Student: The target is the DNA-binding domain-containing protein of the methylated-DNA-[protein]-cysteine S-methyltransferase family, from Katanobacteria: MEAQTSFKDRVLEEVRKIPKGSVAGYGQIALFAGKPRGAREVGWVLNRWGDDGVTPWWRIINAKGYISIKHNEISALEQKRLLENDGIEVGEDFSVPKIYFI

The starting binder is a 122-residue nanobody: QVQLQESGGGLVQPGGSLRLSCAASGFTFSKYIMYWVRQAPEKGLEWVSTINPKTGTAYYKDSVKGRFTVSRDNAKNTLYLQMNSLKPEDAAQYYCARMGDFGDDDGFIDYRGQGTQVTVSS

This is the structural model for those sequences.
Amino acid sequence: MEAQTSFKDRVLEEVRKIPKGSVAGYGQIALFAGKPRGAREVGWVLNRWGDDGVTPWWRIINAKGYISIKHNEISALEQKRLLENDGIEVGEDFSVPKIYFI
Amino acid sequence: QVQLQESGGGLVQPGGSLRLSCAASGFTFSKYIMYWVRQAPEKGLEWVSTINPKTGTAYYKDSVKGRFTVSRDNAKNTLYLQMNSLKPEDAAQYYCARMGDFGDDDGFIDYRGQGTQVTVSS
Repeated sequence: MEAQTSFKDRVLEEVRKIPKGSVAGYGQIALFAGKPRGAREVGWVLNRWGDDGVTPWWRIINAKGYISIKHNEISALEQKRLLENDGIEVGEDFSVPKIYFI
Repeated sequence: QVQLQESGGGLVQPGGSLRLSCAASGFTFSKYIMYWVRQAPEKGLEWVSTINPKTGTAYYKDSVKGRFTVSRDNAKNTLYLQMNSLKPEDAAQYYCARMGDFGDDDGFIDYRGQGTQVTVSS
């Protein structure tokens, strides 16, 4: 029995394509994964399965151009450090310039 | 007024090639991420390709990767899509689209053109 590629799988695949030095929005990933209104679901996928050792989950930024801090500031600081290690300039307000988006 | 005008569609045989163009006006084209999207009859809108305005870096839906090439000419305010090795499943209305500004949207499309039809005979 052949299974269709799930939305979860498509999300993880699309995030893995984001190169070092670039970011994407949750809504961009939702569009790429075939569910244009699925930005919230992308967030759920990454929260549950994103930290798998191969998926650069830190490269996903919210629609306002900021690191999401909905979990806690410690996680936001970790994401900031990971993005800076990628060569991305992250503002003190956790903003990421539009020029880094795919 | 933001305007996007696609052209270059047509009828081709499987394995054939087409080059789509999109003329942009009414905004600073060089500052915007641009997309190609497509829609087949009675189907939803499907993302095809993205190109970054500054780096020229391109991203593709897996099913078109290696066959399609997106490019842009910021001096001519024009977006292109070279489509090679066309398959029946590529038949669709193709739209050029602009990424929305922050604060309005989730990086979602805010404008698209009227589209250009690509038909692949079987």

What does the site look like?

Tutor: The target offers nonpolar surface at P19, L31, F32, F101 and I102, covered by binder I33, W47, Y59, M99 and F102. Binder Y35 and N52 hydrogen-bond to target Q28 and the F101 backbone, while binder D62 and D101 form salt bridges with target K17 and K98.

Numbering is sequential along each chain, with no antibody scheme. Each round makes substitutions in the template, the best binder so far. Every structure and binding change here is a computed prediction, unconfirmed by measurement.

Student: How does T50F/D105A change affinity for the target?

Tutor: It is predicted to lower it. Binder T50 in CDR2 grazes target F32 and I102, and D105 in CDR3 grazes target A63. The variant has no reliable pose. Phenylalanine may crowd the interface, but either substitution could be responsible.

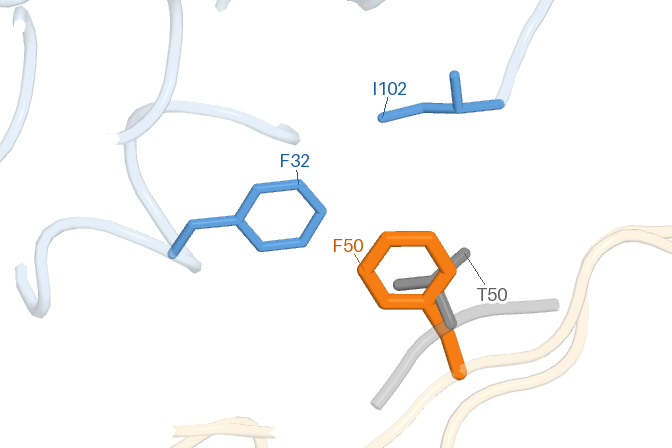
T50F beside target F32 and I102, with the old side chain gray, the new one orange and target residues blue. Each close-up shows one of several predicted models, with close polar atoms joined by dashes; the discussion ignores those that don't recur across predictions.

Student: Tell me plainly whether T50L/Y59S helps or harms binding.

Tutor: It harms predicted binding. Binder Y59 in CDR2 rests against target P19 and I102. Serine probably cannot cover that surface, though the new pose is uncertain and T50L may contribute.

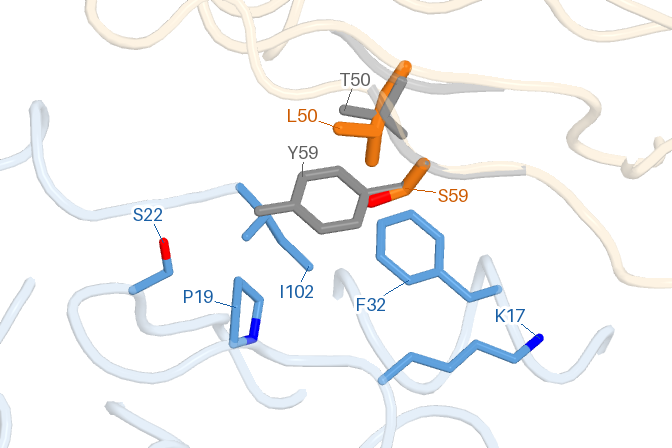
T50L/Y59S overlaid on the template's pose, with target K17, P19, S22, F32 and I102.

Student: I need a binder at least as good as the template. Does M99T/G107F clear that bar?

Tutor: No, it is predicted to fall short. In CDR3, M99 lies against target F101, while G107 has no steady partner. Shortening one and enlarging the other may disturb the loop, but no dependable pose shows how.

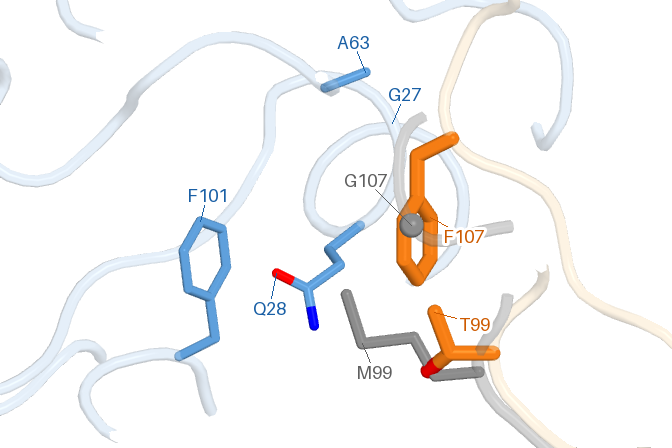
M99T/G107F with target G27, Q28, A63 and F101.

Student: Does I33M improve binding, or is it a liability?

Tutor: It's a predicted liability. Binder I33 in CDR1 sits against target F101 and I102. With methionine the placement becomes uncertain, suggesting that compact, branched isoleucine suits this template better than a flexible chain.

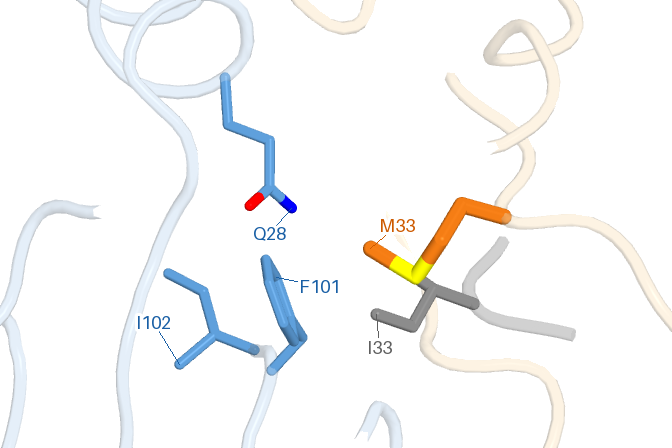
I33M with target Q28, F101 and I102.

Student: What does Y59V do to affinity?

Tutor: It is expected to lower it. No convincing pose emerges. Valine is nonpolar, but probably too short to span target P19 and I102 as tyrosine does.

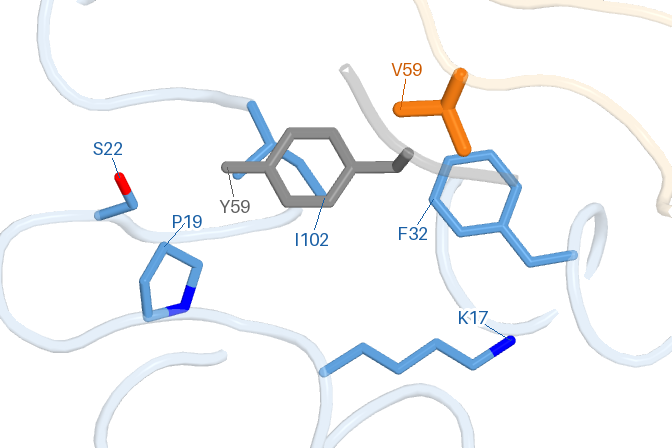
Y59V with target K17, P19, S22, F32 and I102.

Student: Does D105Y help or harm?

Tutor: Neither, really, in the prediction, so the template stays. The aspartate only brushes target A63, and tyrosine finds no lasting contact, so little appears lost or gained.

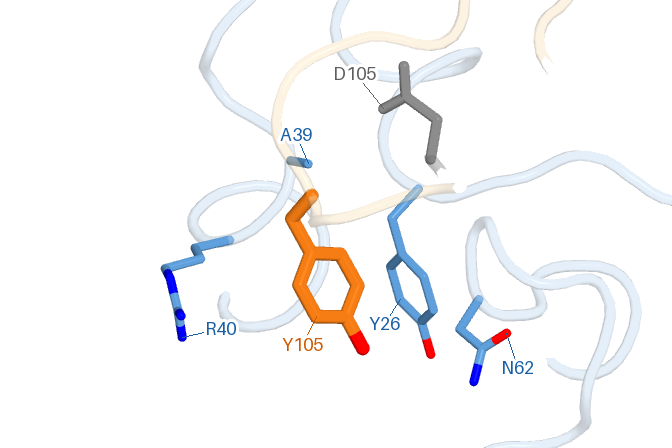
D105Y with target Y26, A39, R40 and N62, the old binder overlaid on the new pose.

Student: Is Y59F/F108W at least as good as the template?

Tutor: No, its computed binding falls short. Binder position 59, beside target P19 and I102, loses its hydroxyl, while F108 in CDR3, which skims target P36, gets a larger ring. Without a trustworthy pose, the cause stays open.

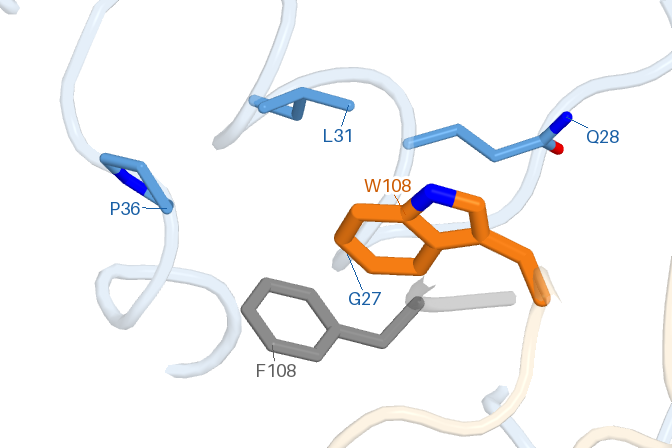
F108W with target G27, Q28, L31 and P36.

Student: Is Y32W/Y59L an improvement or a liability?

Tutor: A liability, as modelled. Binder Y32 in CDR1 only just reaches target K98, and the variant cannot be placed reliably. Losing the ring against target P19 and I102 may matter, as may the bulkier tryptophan.

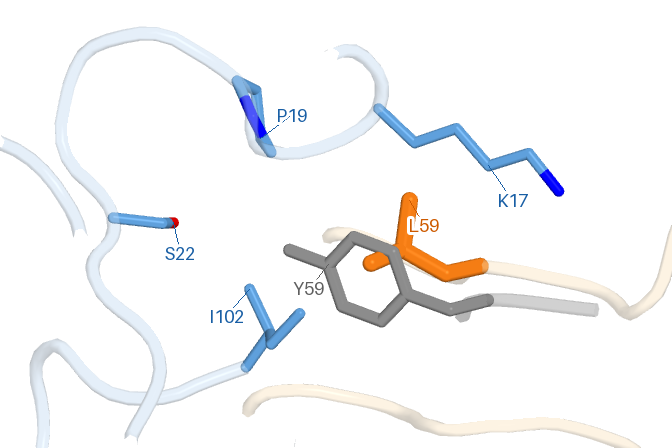
Y59L with target K17, P19, S22 and I102.

Student: How does N52M/F102Y change affinity?

Tutor: It probably lowers it, by the prediction. Methionine cannot reproduce the hydrogen bond from N52 in CDR2 to the target F101 backbone. Tyrosine adds a hydroxyl where F102 in CDR3 nestles among target K64, G65, K98 and F101. Either could hurt, and the pose is unresolved.

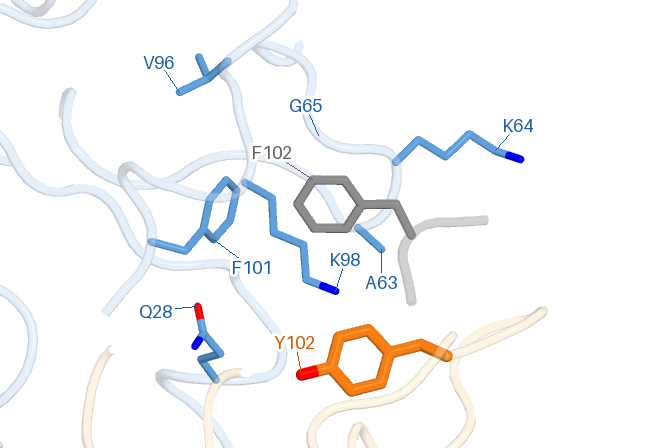
F102Y overlaid on the template's pose, with target Q28, A63, K64, G65, V96, K98 and F101.

Student: Plainly, does K31D/M99E help or harm?

Tutor: It helps predicted binding, and becomes the template. In CDR1, K31 has no steady contact, whereas D31 makes a backbone hydrogen bond with target K98. Binder position 99 trades packing against target F101 for a salt bridge with that same lysine. More negative charge plausibly suits it, though neither substitution earns the credit alone.

Elsewhere, binder N52 bonds to the target K98 backbone, and binder P53 and Y35 settle against target K98 and L31, respectively. Binder I33 loses its packing, and D101 its salt bridge.

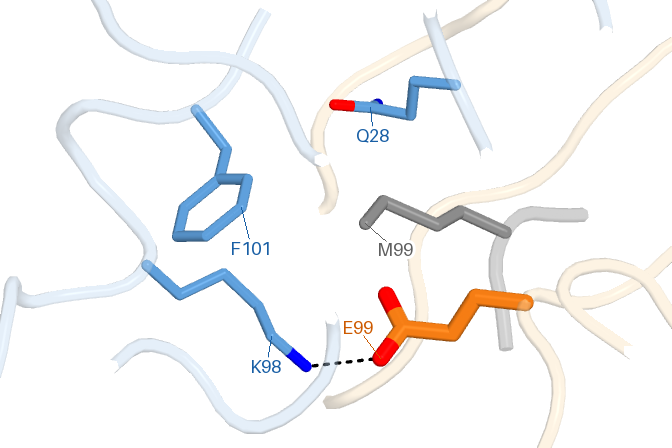
M99E with target Q28, K98 and F101.

Student: Does D31Y/P53W clear the bar this template sets?

Tutor: No, it is expected to fall short. Tryptophan in CDR2 meets target I99 where proline meets target K98, and binder positions 31 and 52 both lose their hydrogen bonds with that lysine. The new packing apparently does not repay those losses.

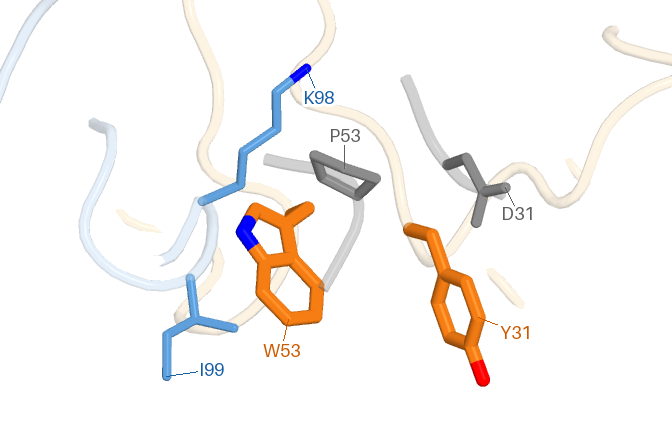
D31Y/P53W with target K98 and I99.

Student: Does P53A/Y59F improve binding, or is it a liability?

Tutor: It's a large predicted liability. In the template, P53 leans on target K98 and Y59 on target I102; the variant has no credible pose. Losing proline's rigidity, tyrosine's hydroxyl or both could explain it.

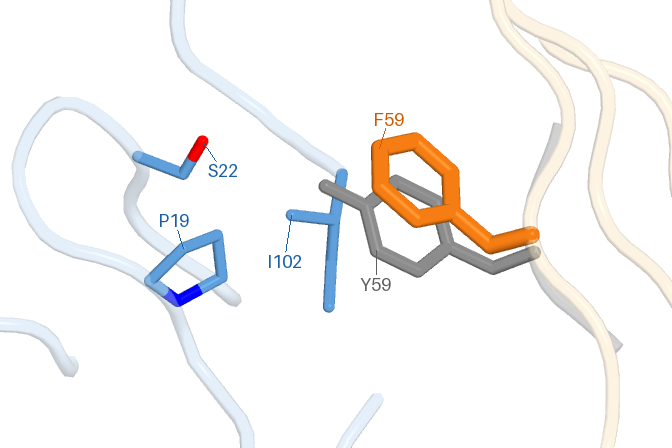
Y59F with target P19, S22 and I102.

Student: How does Y59I affect affinity?

Tutor: It lowers modelled affinity. Isoleucine keeps the contact with target I102 and adds target F32, but binder P53 comes away from target K98. Perhaps the branched side chain shifts how CDR2 sits.

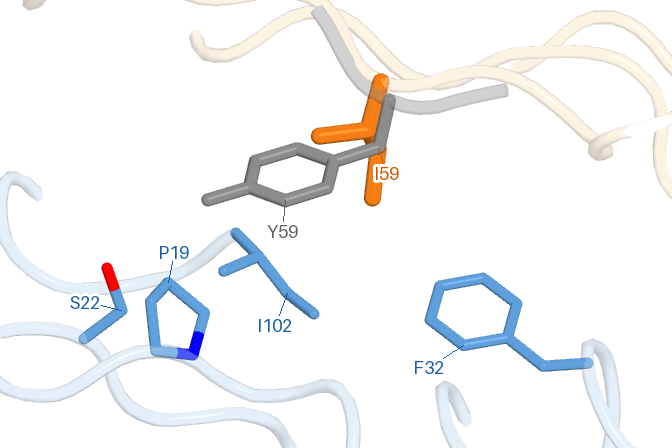
Y59I with target P19, S22, F32 and I102.

Student: Tell me whether G107N/F108P helps or harms.

Tutor: It helps in the prediction, and both substitutions carry forward. Binder N107 hydrogen-bonds to target R37, where glycine has no steady partner. Position 108 moves from target G27 and Q28 to G27 and P36. Binder D105 now lies against target Y26 and bonds to the Y26 and G27 backbone, although binder P53 loses target K98. The pair may reshape CDR3 so that its aspartate can reach those backbone groups.

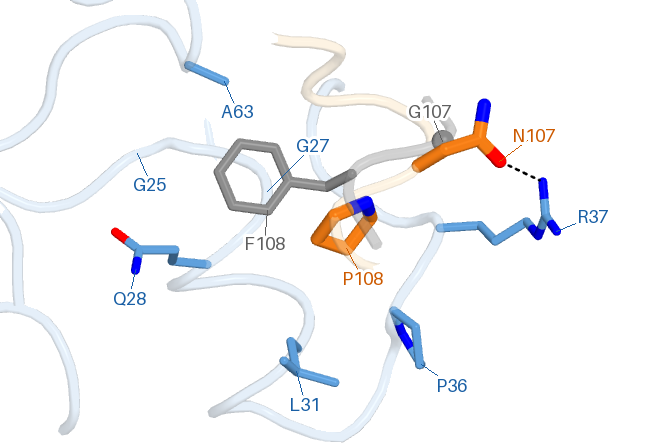
G107N/F108P with target G25, G27, Q28, L31, P36, R37 and A63.

Student: Does Y35R at least match the new template?

Tutor: No, it is predicted to fall far short. Binder Y35 in CDR1 both hydrogen-bonds to target Q28 and covers target L31. Arginine gives no reliable pose, and probably puts a charge where a flat, mostly nonpolar ring fits.

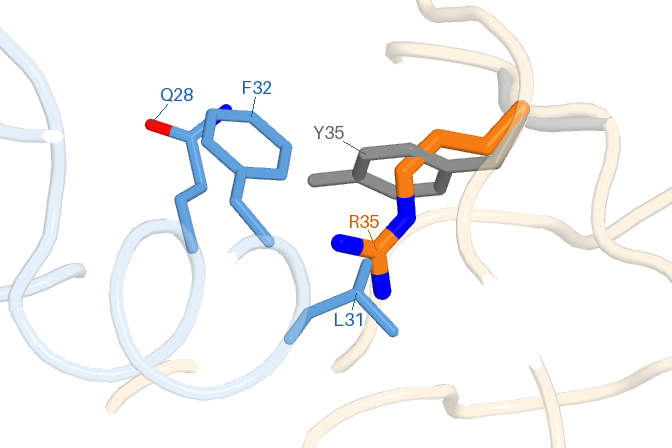
Y35R overlaid on the template's pose, with target Q28, L31 and F32.

Student: Is F102G an improvement or a liability?

Tutor: It improves computed binding and joins the template. By now binder F102 merely grazes target K64, as does glycine, and binder D105 loses its packing against target G27. These contacts don't explain the gain. Glycine might ease strain in CDR3.

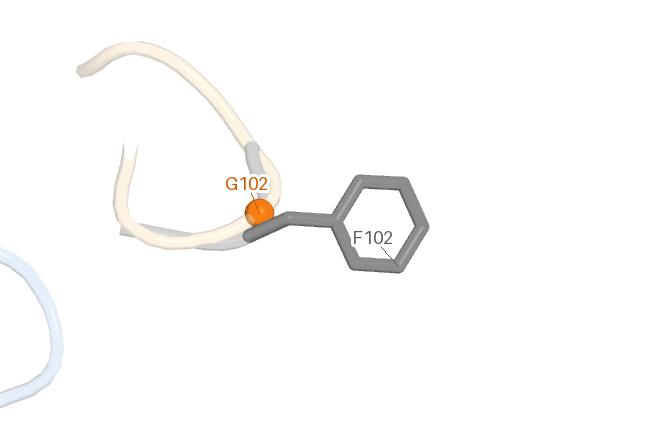
F102G, with no target residue close enough to be drawn.

Student: How does G103A/D106Y change affinity?

Tutor: It is predicted to lower it. In CDR3, position 103 loses its light touch on target A63 and K64. Position 106 swaps glancing contacts with target P36, R37 and A39 for packing and a hydrogen bond with R40, and binder P108 gains target L31. However, binder D105 loses its hold on target Y26 and G27, which may outweigh those additions.

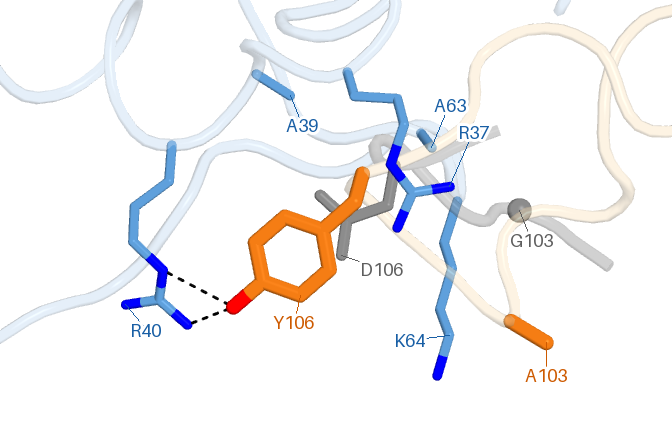
G103A/D106Y with target R37, A39, R40, A63 and K64.

Student: Does I109N help or harm?

Tutor: It greatly harms predicted binding. Binder I109 in CDR3 presses against target L31, whereas polar asparagine only brushes target P36. Binder D105 again lets go of target Y26 and G27, suggesting that this hydrophobic contact positions the wider loop.

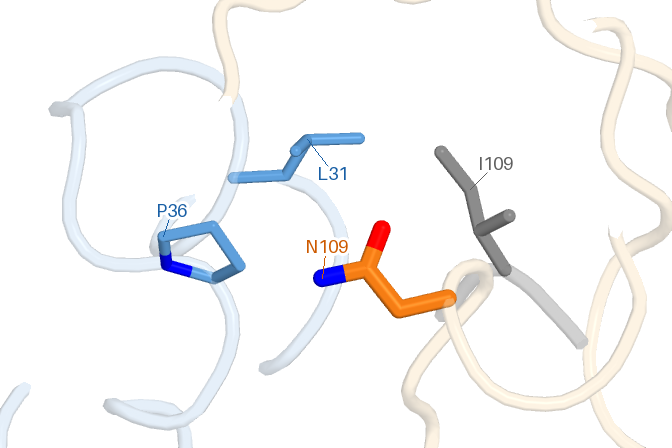
I109N with target L31 and P36.

Student: Does Y35L/G103T clear the template's bar?

Tutor: No, its modelled binding falls far short. Leucine cannot make tyrosine's hydrogen bond to target Q28, and threonine may restrict CDR3 near target A63 and K64. The pose is uncertain, and the two effects cannot be separated.

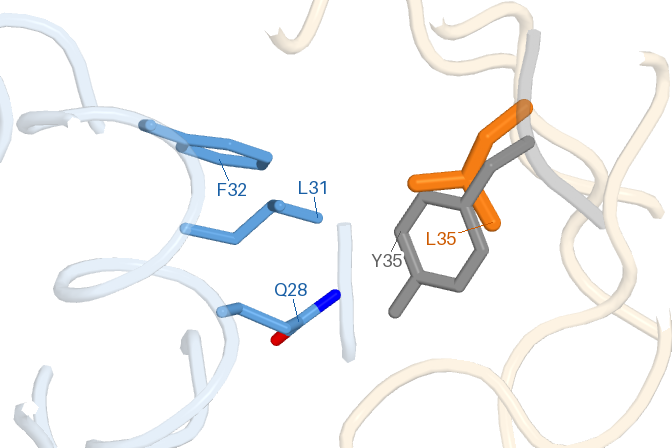
Y35L with target Q28, L31 and F32.

Student: Which design comes out best overall?

Tutor: The one carrying K31D/M99E/F102G/G107N/F108P. It is predicted to bind far better than the start, with a confidently modelled interface: QVQLQESGGGLVQPGGSLRLSCAASGFTFSDYIMYWVRQAPEKGLEWVSTINPKTGTAYYKDSVKGRFTVSRDNAKNTLYLQMNSLKPEDAAQYYCAREGDGGDDDNPIDYRGQGTQVTVSS

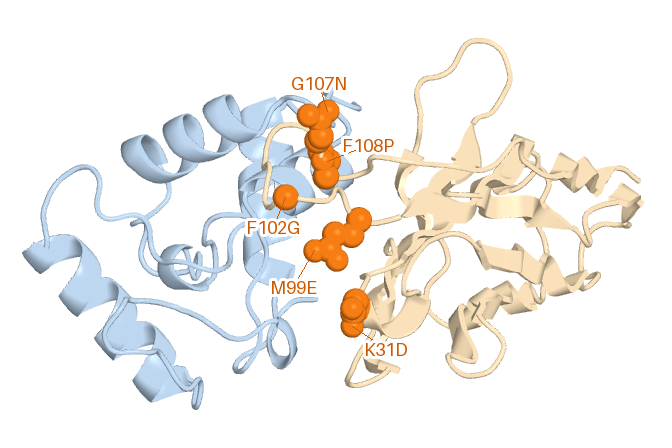
The whole final complex, target pale blue and binder pale orange, with side chains that differ from the start as orange spheres.

Student: So what does this target want from a binder?

Tutor: The predictions favor nonpolar cover for target L31 from binder Y35, W47 and I109, with Y35 also bonding to target Q28. They favor tyrosine at binder position 59, which in the final design covers target P19 and I102 and hydrogen-bonds to S22.

Around that core, they favor acidic or polar partners for the target's basic residues: binder D31, N52 and E99 for target K98, binder D62 for target K17, and binder N107 for target R37. The preferred CDR3 has glycine at 102, proline at 108, and D105 bonded to the target backbone at Y26, G27 and A63.

They disfavor arginine at binder position 35, asparagine at 109 and smaller aliphatic side chains at 59, along with new contacts that come at the cost of the hydrogen bonds to target K98, Y26 and G27.